The starting design was an 80-residue minibinder against a GNAT family N-acetyltransferase from Dasania. All structures and binding effects here are predictions, as none of these binders was made or tested.

Target sequence: MKIQLARIDQSDLVAQGVYDLLSELFPAEAANYPLAKLQKAAFQGLRPDGGLWSLLAFNEQEQMVGMLNLSRCVAIYAGGEFGEITEMYVRPDYRSQKIGEQLIARAKRFAQEKAWPVLEVGAPDVPRCQRTVDFYQANGFAMVGPRLELSL

Starting binder sequence: SEEVIKKLIPVLEKLLDLLKEYEKTGDKKTEEIQKKFEKVKEEAEKTLEEGMEEFEKDPDNDILFYLTLMTYKLVYFFSQ

The predicted pose of the binder on its target:
């Protein structure tokens, strides 16, 4: 399994990974996902100063089987920059192969290279996504509180 | 955005000509292809930087987006 940072010419591949994740999480709404909008967002974020990075896992046939996306965050309380995992997806037929753990390990090295003091991820809704929370906790993440959203 | 699109088009045309030569032999590493790629590479990279900057100003421009992305893919392909 080879894990690499996505290049900007792979923006459509990163967007497809996000589309696949959203289709699995919200299948009743799949027809309404704006793939073109995801592609443009990935392209914008993957620019050298765009503040977004994507780690892609490839099988031996060079097909993408996993993805983990990172966003640069800036906060005074953190002393400056830190990182956030914004999406993580592994193809269902590859979920028994510890690709998620490999993606997390690579994300930790990336964060260390950036000298980020923390790497955060939003806790998904429980009980529906308890397995996802258990996965992150098993990989060293600790619960730090709920996330609240205001729709505008 | 029209000015950057006008610069992207001839760059993309040159890269597509190289792709047509590649299709004939299946070999992108020939001296002929690599010499032609070297001649267009610097212009392509400069124009891609302009495309990125212009896309920040005009993010809903589909033509600019897809021309820029395709040019990135071809530059990468011939750089390998």
């Amino acid at each position: 399994m080879k894990i690499q940072l996505a290049r900007i010419d792979q923006s459509d591949l990163v967007a497809q990974g996000v589309y696949d994740l959203l289709s699995e999480l919200f299948p009743a709404e799949a027809a309404n996902y704006p793939l073109a909008k995801l592609q443009k967002a990935a392209f914008q974020g993957l620019r050298p100063d765009g503040g977004l990075w994507s780690l892609l896992a490839f099988n031996e046939q060079e097909q993408m089987v996993g993805m983990l996306n990172l966003s640069r965050c800036v906060a005074i309380y953190a002393g400056g920059e830190f990182g956030e995992i914004t999406e993580m997806y592994v193809r269902p037929d590859y979920r028994s192969q510890k690709i998620g753990e490999q993606l997390i390990a690579r994300a930790k090295r990336f964060a260390q290279e950036k000298a980020w003091p923390v790497l955060e991820v939003g806790a998904p809704d429980v009980p529906r996504c308890q397995r996802t929370v258990d996965f992150y906790q098993a990989n060293g993440f600790a619960m730090v509180g709920p996330r609240l959203e205001l729709s505008l | 955005s029209e000015e950057v699109i006008k610069k992207l088009i001839p760059v993309l045309e040159k890269l597509l000509d190289l792709l047509k030569e590649y299709e004939k032999t299946g070999d992108k590493k020939t001296e002929e292809i690599q010499k032609k790629f070297e001649k267009v590479k610097e212009e392509a990279e400069k124009t891609l930087e302009e495309g990125m900057e212009e896309f920040e100003k005009d993010p809903d421009n589909d033509i600019l987006f897809y021309l820029t992305l395709m040019t990135y893919k071809l530059v990468y392909f011939f750089s390998q």

The binder sat on the target through its second and third helices. Its M52, F55, F65, T68 and Y72 surrounded the target's F43, while its L69, K73 and Y76 lay along the target's R7 to D12 stretch. Binder E56 and D62 formed salt bridges with target R47 and K40, respectively, and binder Y66 hydrogen-bonded to target Q39. Each design was made from, and compared with, the best so far, called the template.

## Design 1

F to Q at position 55 was predicted to destabilize the complex greatly. On helix 2, F55 had rested against the target's K40, F43 and Q44, whereas the mutant could not be docked reliably. Glutamine probably lacked the broad nonpolar face needed to cover this patch.

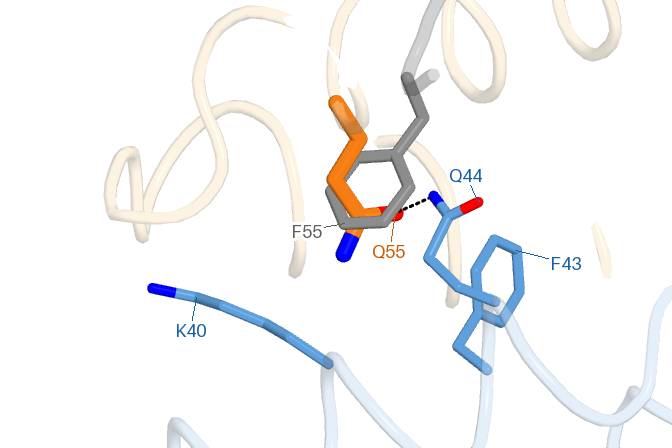
F to Q at position 55 beside target K40, F43 and Q44, with the old side chain gray, the new one orange and target residues blue. Each close-up shows one of several predicted models, with close polar atoms joined by dashes; the text follows the consensus of the predictions, so the two can differ.

## Design 2

M to F at position 52, with K to V at position 73, was strongly disfavored by the calculation. M52 had touched target I8, F43, R47 and P48, and K73 had bonded to the D9 backbone and paired with D12. The mutant's placement was uncertain. A rigid ring may have fitted poorly at 52, and valine could make neither of lysine's polar bonds.

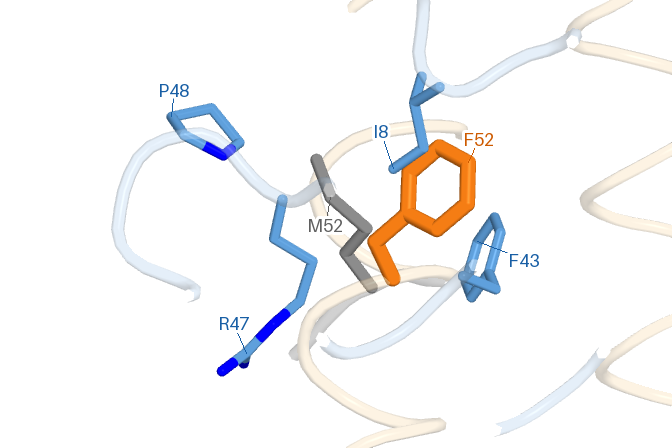
M to F at position 52, overlaid on the template's pose, near target I8, F43, R47 and P48.

## Design 3

With L to I at position 69 and K to R at position 73, the binder was predicted to bind much worse. Both helix 3 residues had met target D9 and D12, and no dependable arrangement emerged without them. Nonpolar character and charge were preserved, so side-chain shape may have mattered at either site.

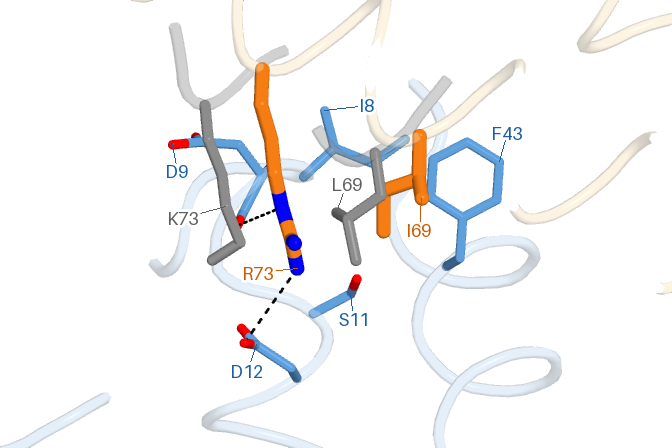
L to I at position 69 and K to R at position 73, with target I8, D9, S11, D12 and F43.

## Design 4

The calculation heavily disfavored F to L at position 65 combined with Y to K at position 72. F65 had leaned on target Q39, K40 and F43, and Y72 on I8, D9 and F43. The mutant had no well-defined binding mode, perhaps because F43 lost two aromatic neighbors at once.

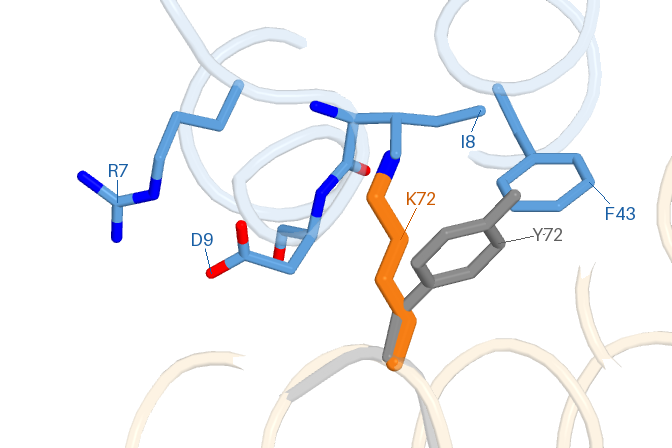
Y to K at position 72, overlaid on the template's pose, near target R7, I8, D9 and F43.

## Design 5

Y to G at position 72 was predicted to bind worse. The ring that had spanned target I8, D9 and F43 was gone, and the binder's position became uncertain. Glycine presumably left that surface uncovered, and it can also loosen a helix.

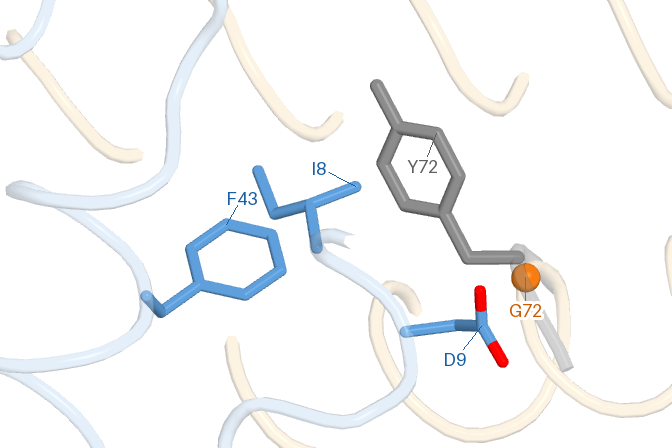
Y to G at position 72, with target I8, D9 and F43.

## Design 6

Together, F to Y at position 65 and Y to K at position 76 were predicted to destabilize the complex. Position 65 kept a ring, but 76 lost the one that had lain against target R7 and D9 and hydrogen-bonded to R7. Lysine might have been repelled by R7, though no trustworthy model was obtained and the mutations were not separated.

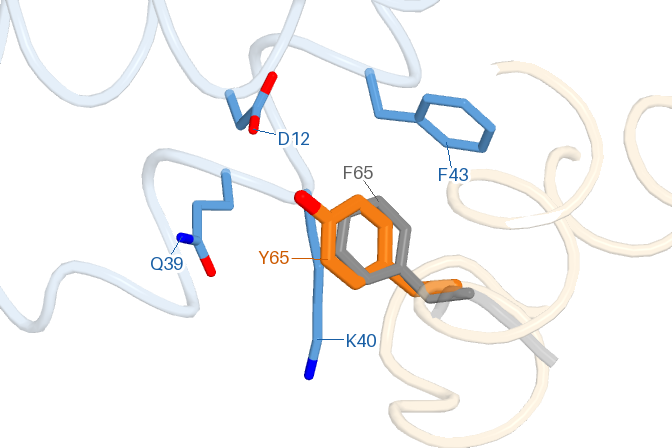
F to Y at position 65, with target D12, Q39, K40 and F43.

## Design 7

E to L at position 56 was favored by the calculation. On helix 2, E56 had formed a salt bridge with target R47. Leucine gave that up but stayed against R47 and also reached Q44, while binder L69 gained contact with F43. Covering the carbon portions of these long side chains was apparently worth more than the charge pair. This design became the template.

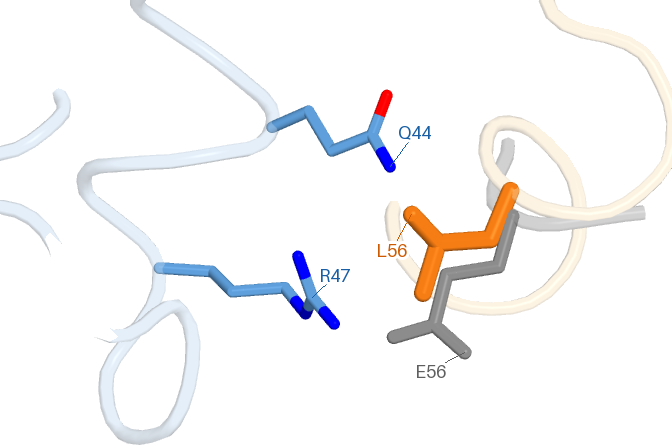
E to L at position 56, with target Q44 and R47.

## Design 8

D to E at position 60, alongside L to Q at position 69, was predicted to bind far worse. Loop residue 60 only grazed target K40, before and after. L69 had sat firmly against D9, D12 and F43, but Q69 merely brushed S11, D12 and F43, and binder Y66 lost its hydrogen bond to Q39. The looser fit at 69 seemed the likelier cause.

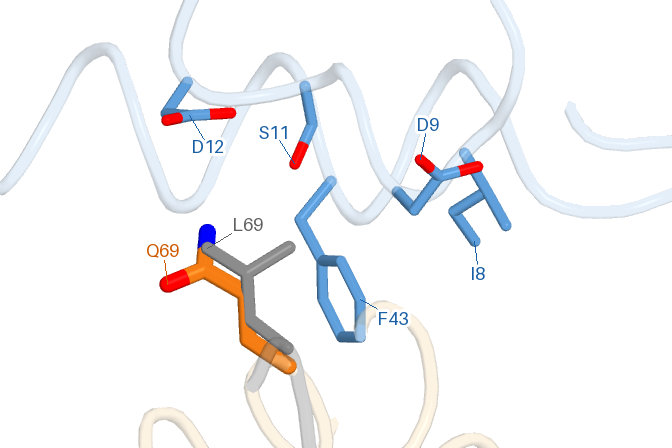
L to Q at position 69, with target I8, D9, S11, D12 and F43.

## Design 9

A large destabilization was predicted for F to R at position 55 plus L to R at position 69. Both original residues had bordered target F43, and the mutant could not be placed with confidence. Although target D9 and D12 offered acidic partners near 69, two charges beside F43 were probably hard to accommodate.

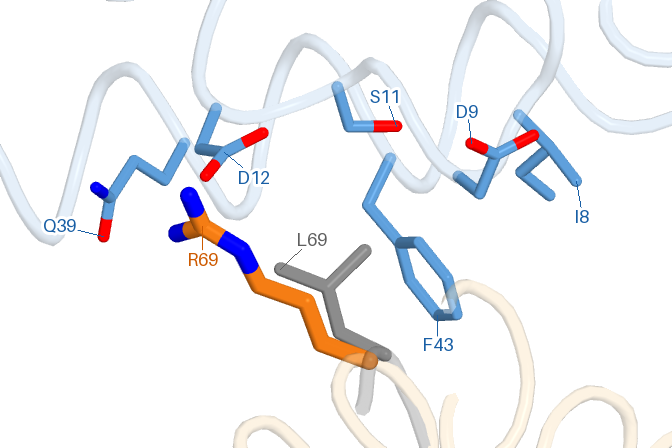
L to R at position 69, overlaid on the template's pose, near target I8, D9, S11, D12, Q39 and F43.

## Design 10

P to K at position 10 left predicted binding essentially unchanged. Neither residue at this helix 1 site made lasting contact with the target, which likely explained the indifference. The template kept P10.

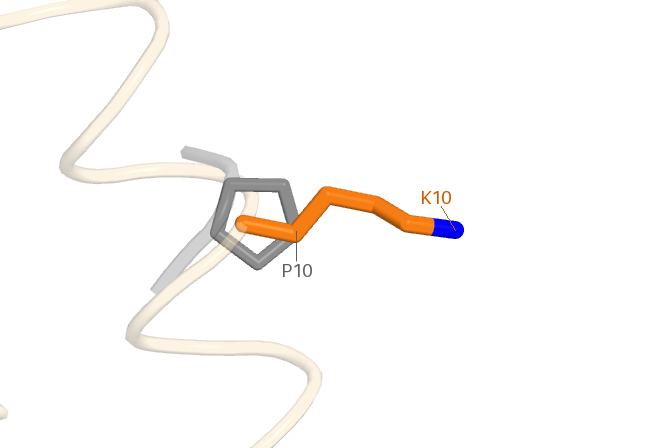
P to K at position 10, with no target residue near enough to draw.

## Design 11

M to H at position 52 was strongly disfavored by the calculation. Histidine touched target I8, F43 and R47 just as methionine had, although binder L69 lost contact with F43. The contacts explained little of so large an effect; a stiff, polar ring may have suited this site less than a flexible nonpolar chain.

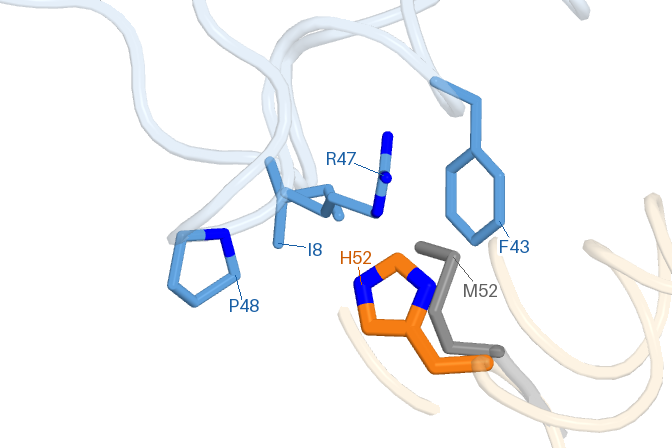
M to H at position 52, with target I8, F43, R47 and P48.

## Design 12

The binder carrying F to Y at position 55 was predicted to bind worse. Tyrosine stayed against target K40 and F43 but no longer met Q44. The added hydroxyl may have shifted the ring, suggesting a site with little tolerance for extra size or polarity.

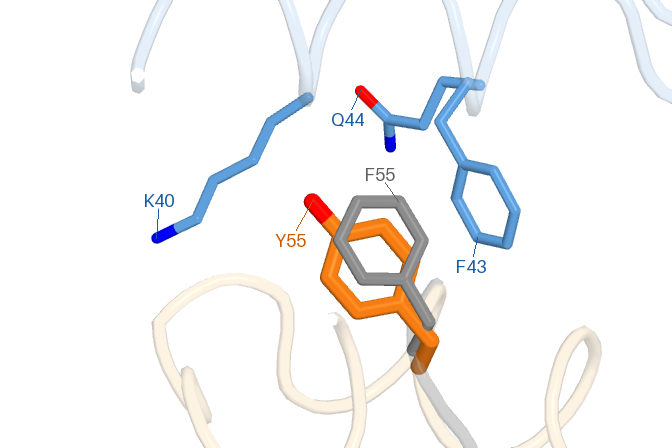
F to Y at position 55, with target K40, F43 and Q44.

## Design 13

M to V at position 52 and L to I at position 69 were together predicted to destabilize the complex severely. M52 and L69 had both reached target F43, and the mutant's docking was unresolved. Valine and isoleucine branch close to the backbone, which may have compromised reach or helix stability. Isoleucine at 69 had also appeared in design 3, but never alone.

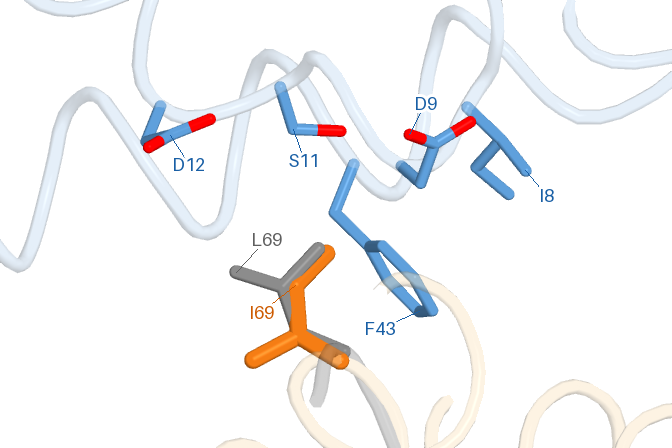
L to I at position 69, with target I8, D9, S11, D12 and F43.

## Design 14

The calculation disfavored L to Y at position 69. Tyrosine kept leucine's contacts with target D9, D12 and F43, added S11, and hydrogen-bonded to D12 and to the backbone of D9, S11 and D12. However, binder Y72 lost contact with D9, and Y66 lost its bond to Q39. The larger ring may have made its new bonds at the expense of its neighbors' fit.

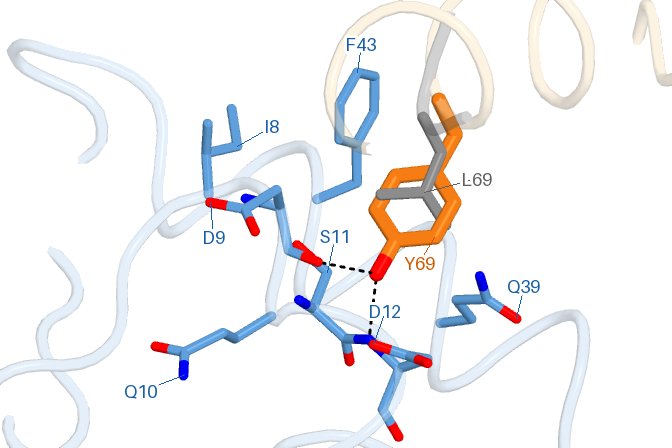
L to Y at position 69, with target I8, D9, Q10, S11, D12, Q39 and F43.

## Design 15

Combining M to L at position 52 with F to Y at position 65 made no real difference to predicted binding. L52 still met target I8, F43 and R47, and Y65 still met Q39, K40 and F43, though binder Y66's bond to Q39 disappeared. Both substitutions seemed tolerated, unless their effects canceled. The template was retained.

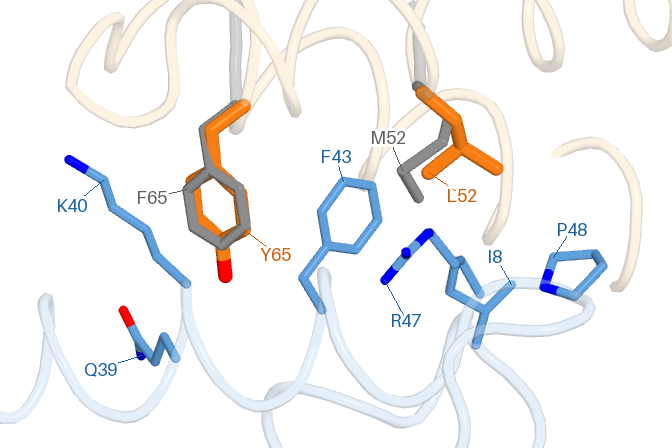
M to L at position 52 and F to Y at position 65, with target I8, Q39, K40, F43, R47 and P48.

## Design 16

On its own, F to R at position 55 was predicted to bind much worse. With the ring removed from target K40, F43 and Q44, the model gave no reliable complex. As with glutamine, lost nonpolar coverage was a plausible cause, here perhaps compounded by repulsion from K40.

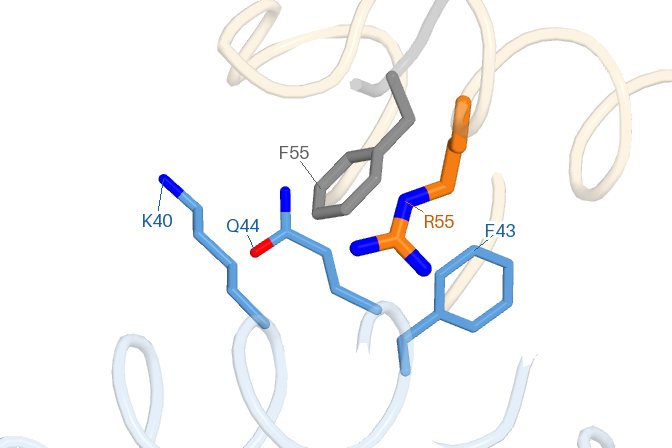
F to R at position 55, with target K40, F43 and Q44.

## Design 17

F to Y at position 65, paired with T to M at position 68, was predicted to stabilize the complex. Y65 kept the contacts with target Q39, K40 and F43, and M68 touched F43 as threonine had, while binder Y66 again lost its bond to Q39. Longer, nonpolar and better suited to a helix, methionine may have covered F43 more fully, but it was never tried alone. Both mutations entered the template.

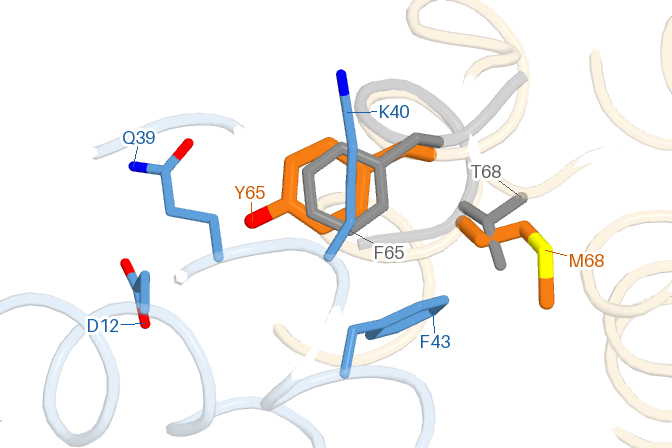
F to Y at position 65 and T to M at position 68, with target D12, Q39, K40 and F43.

## Design 18

M to E at position 52 was heavily disfavored by the calculation. In this template M52 lay against target F43 and R47; glutamate retained only R47 and formed no salt bridge with it. As with histidine, a polar group seemed a poor substitute beside F43.

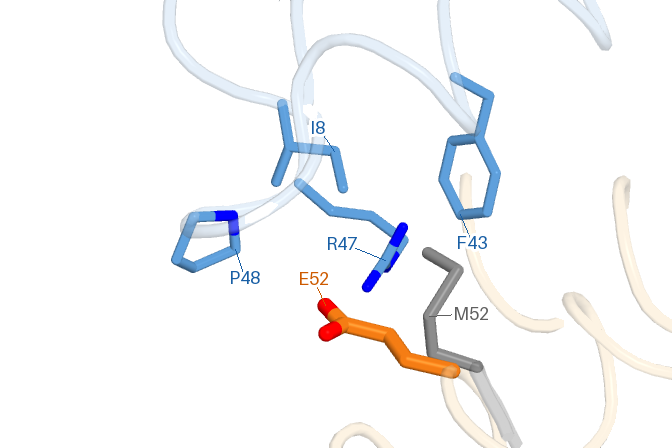
M to E at position 52, with target I8, F43, R47 and P48.

## The final design and the target's preferences

Design 17 was the best overall, with a confidently modelled interface, and was predicted to bind far better than the start. It carried E to L at position 56, F to Y at position 65 and T to M at position 68.

Final binder sequence: SEEVIKKLIPVLEKLLDLLKEYEKTGDKKTEEIQKKFEKVKEEAEKTLEEGMEEFLKDPDNDILYYLMLMTYKLVYFFSQ

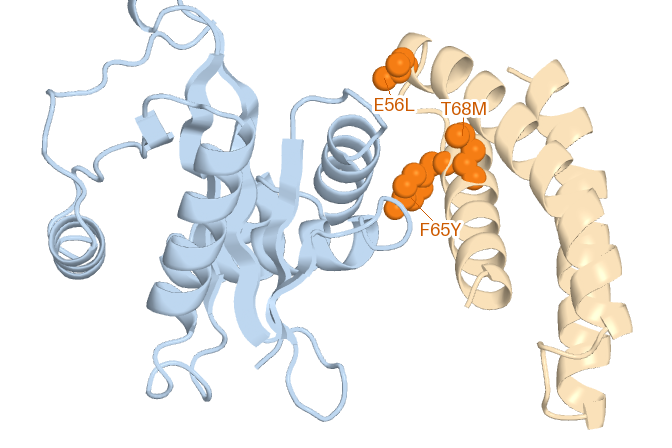
The final complex, with the target pale blue, the binder pale orange and side chains that differ from the start as orange spheres.

The predictions favored a largely nonpolar collar around target F43: methionine or possibly leucine at binder position 52, phenylalanine at 55, an aromatic ring at 65, leucine at 69 and tyrosine at 72, with methionine at 68 favored alongside Y65. At 56, leucine against target Q44 and R47 was preferred to a salt bridge.

Around this core, the best model kept binder D62 paired with target K40, K73 bonded to D9 and D12, and Y76 against R7 and D9, though none was varied alone. Binder Y66's hydrogen bond appeared dispensable. The calculations argued against polar or charged residues at 52 and 55, even tyrosine at 55, and against stripping the side chain from 72. Every design that replaced L69 was disfavored, even the one that added hydrogen bonds there.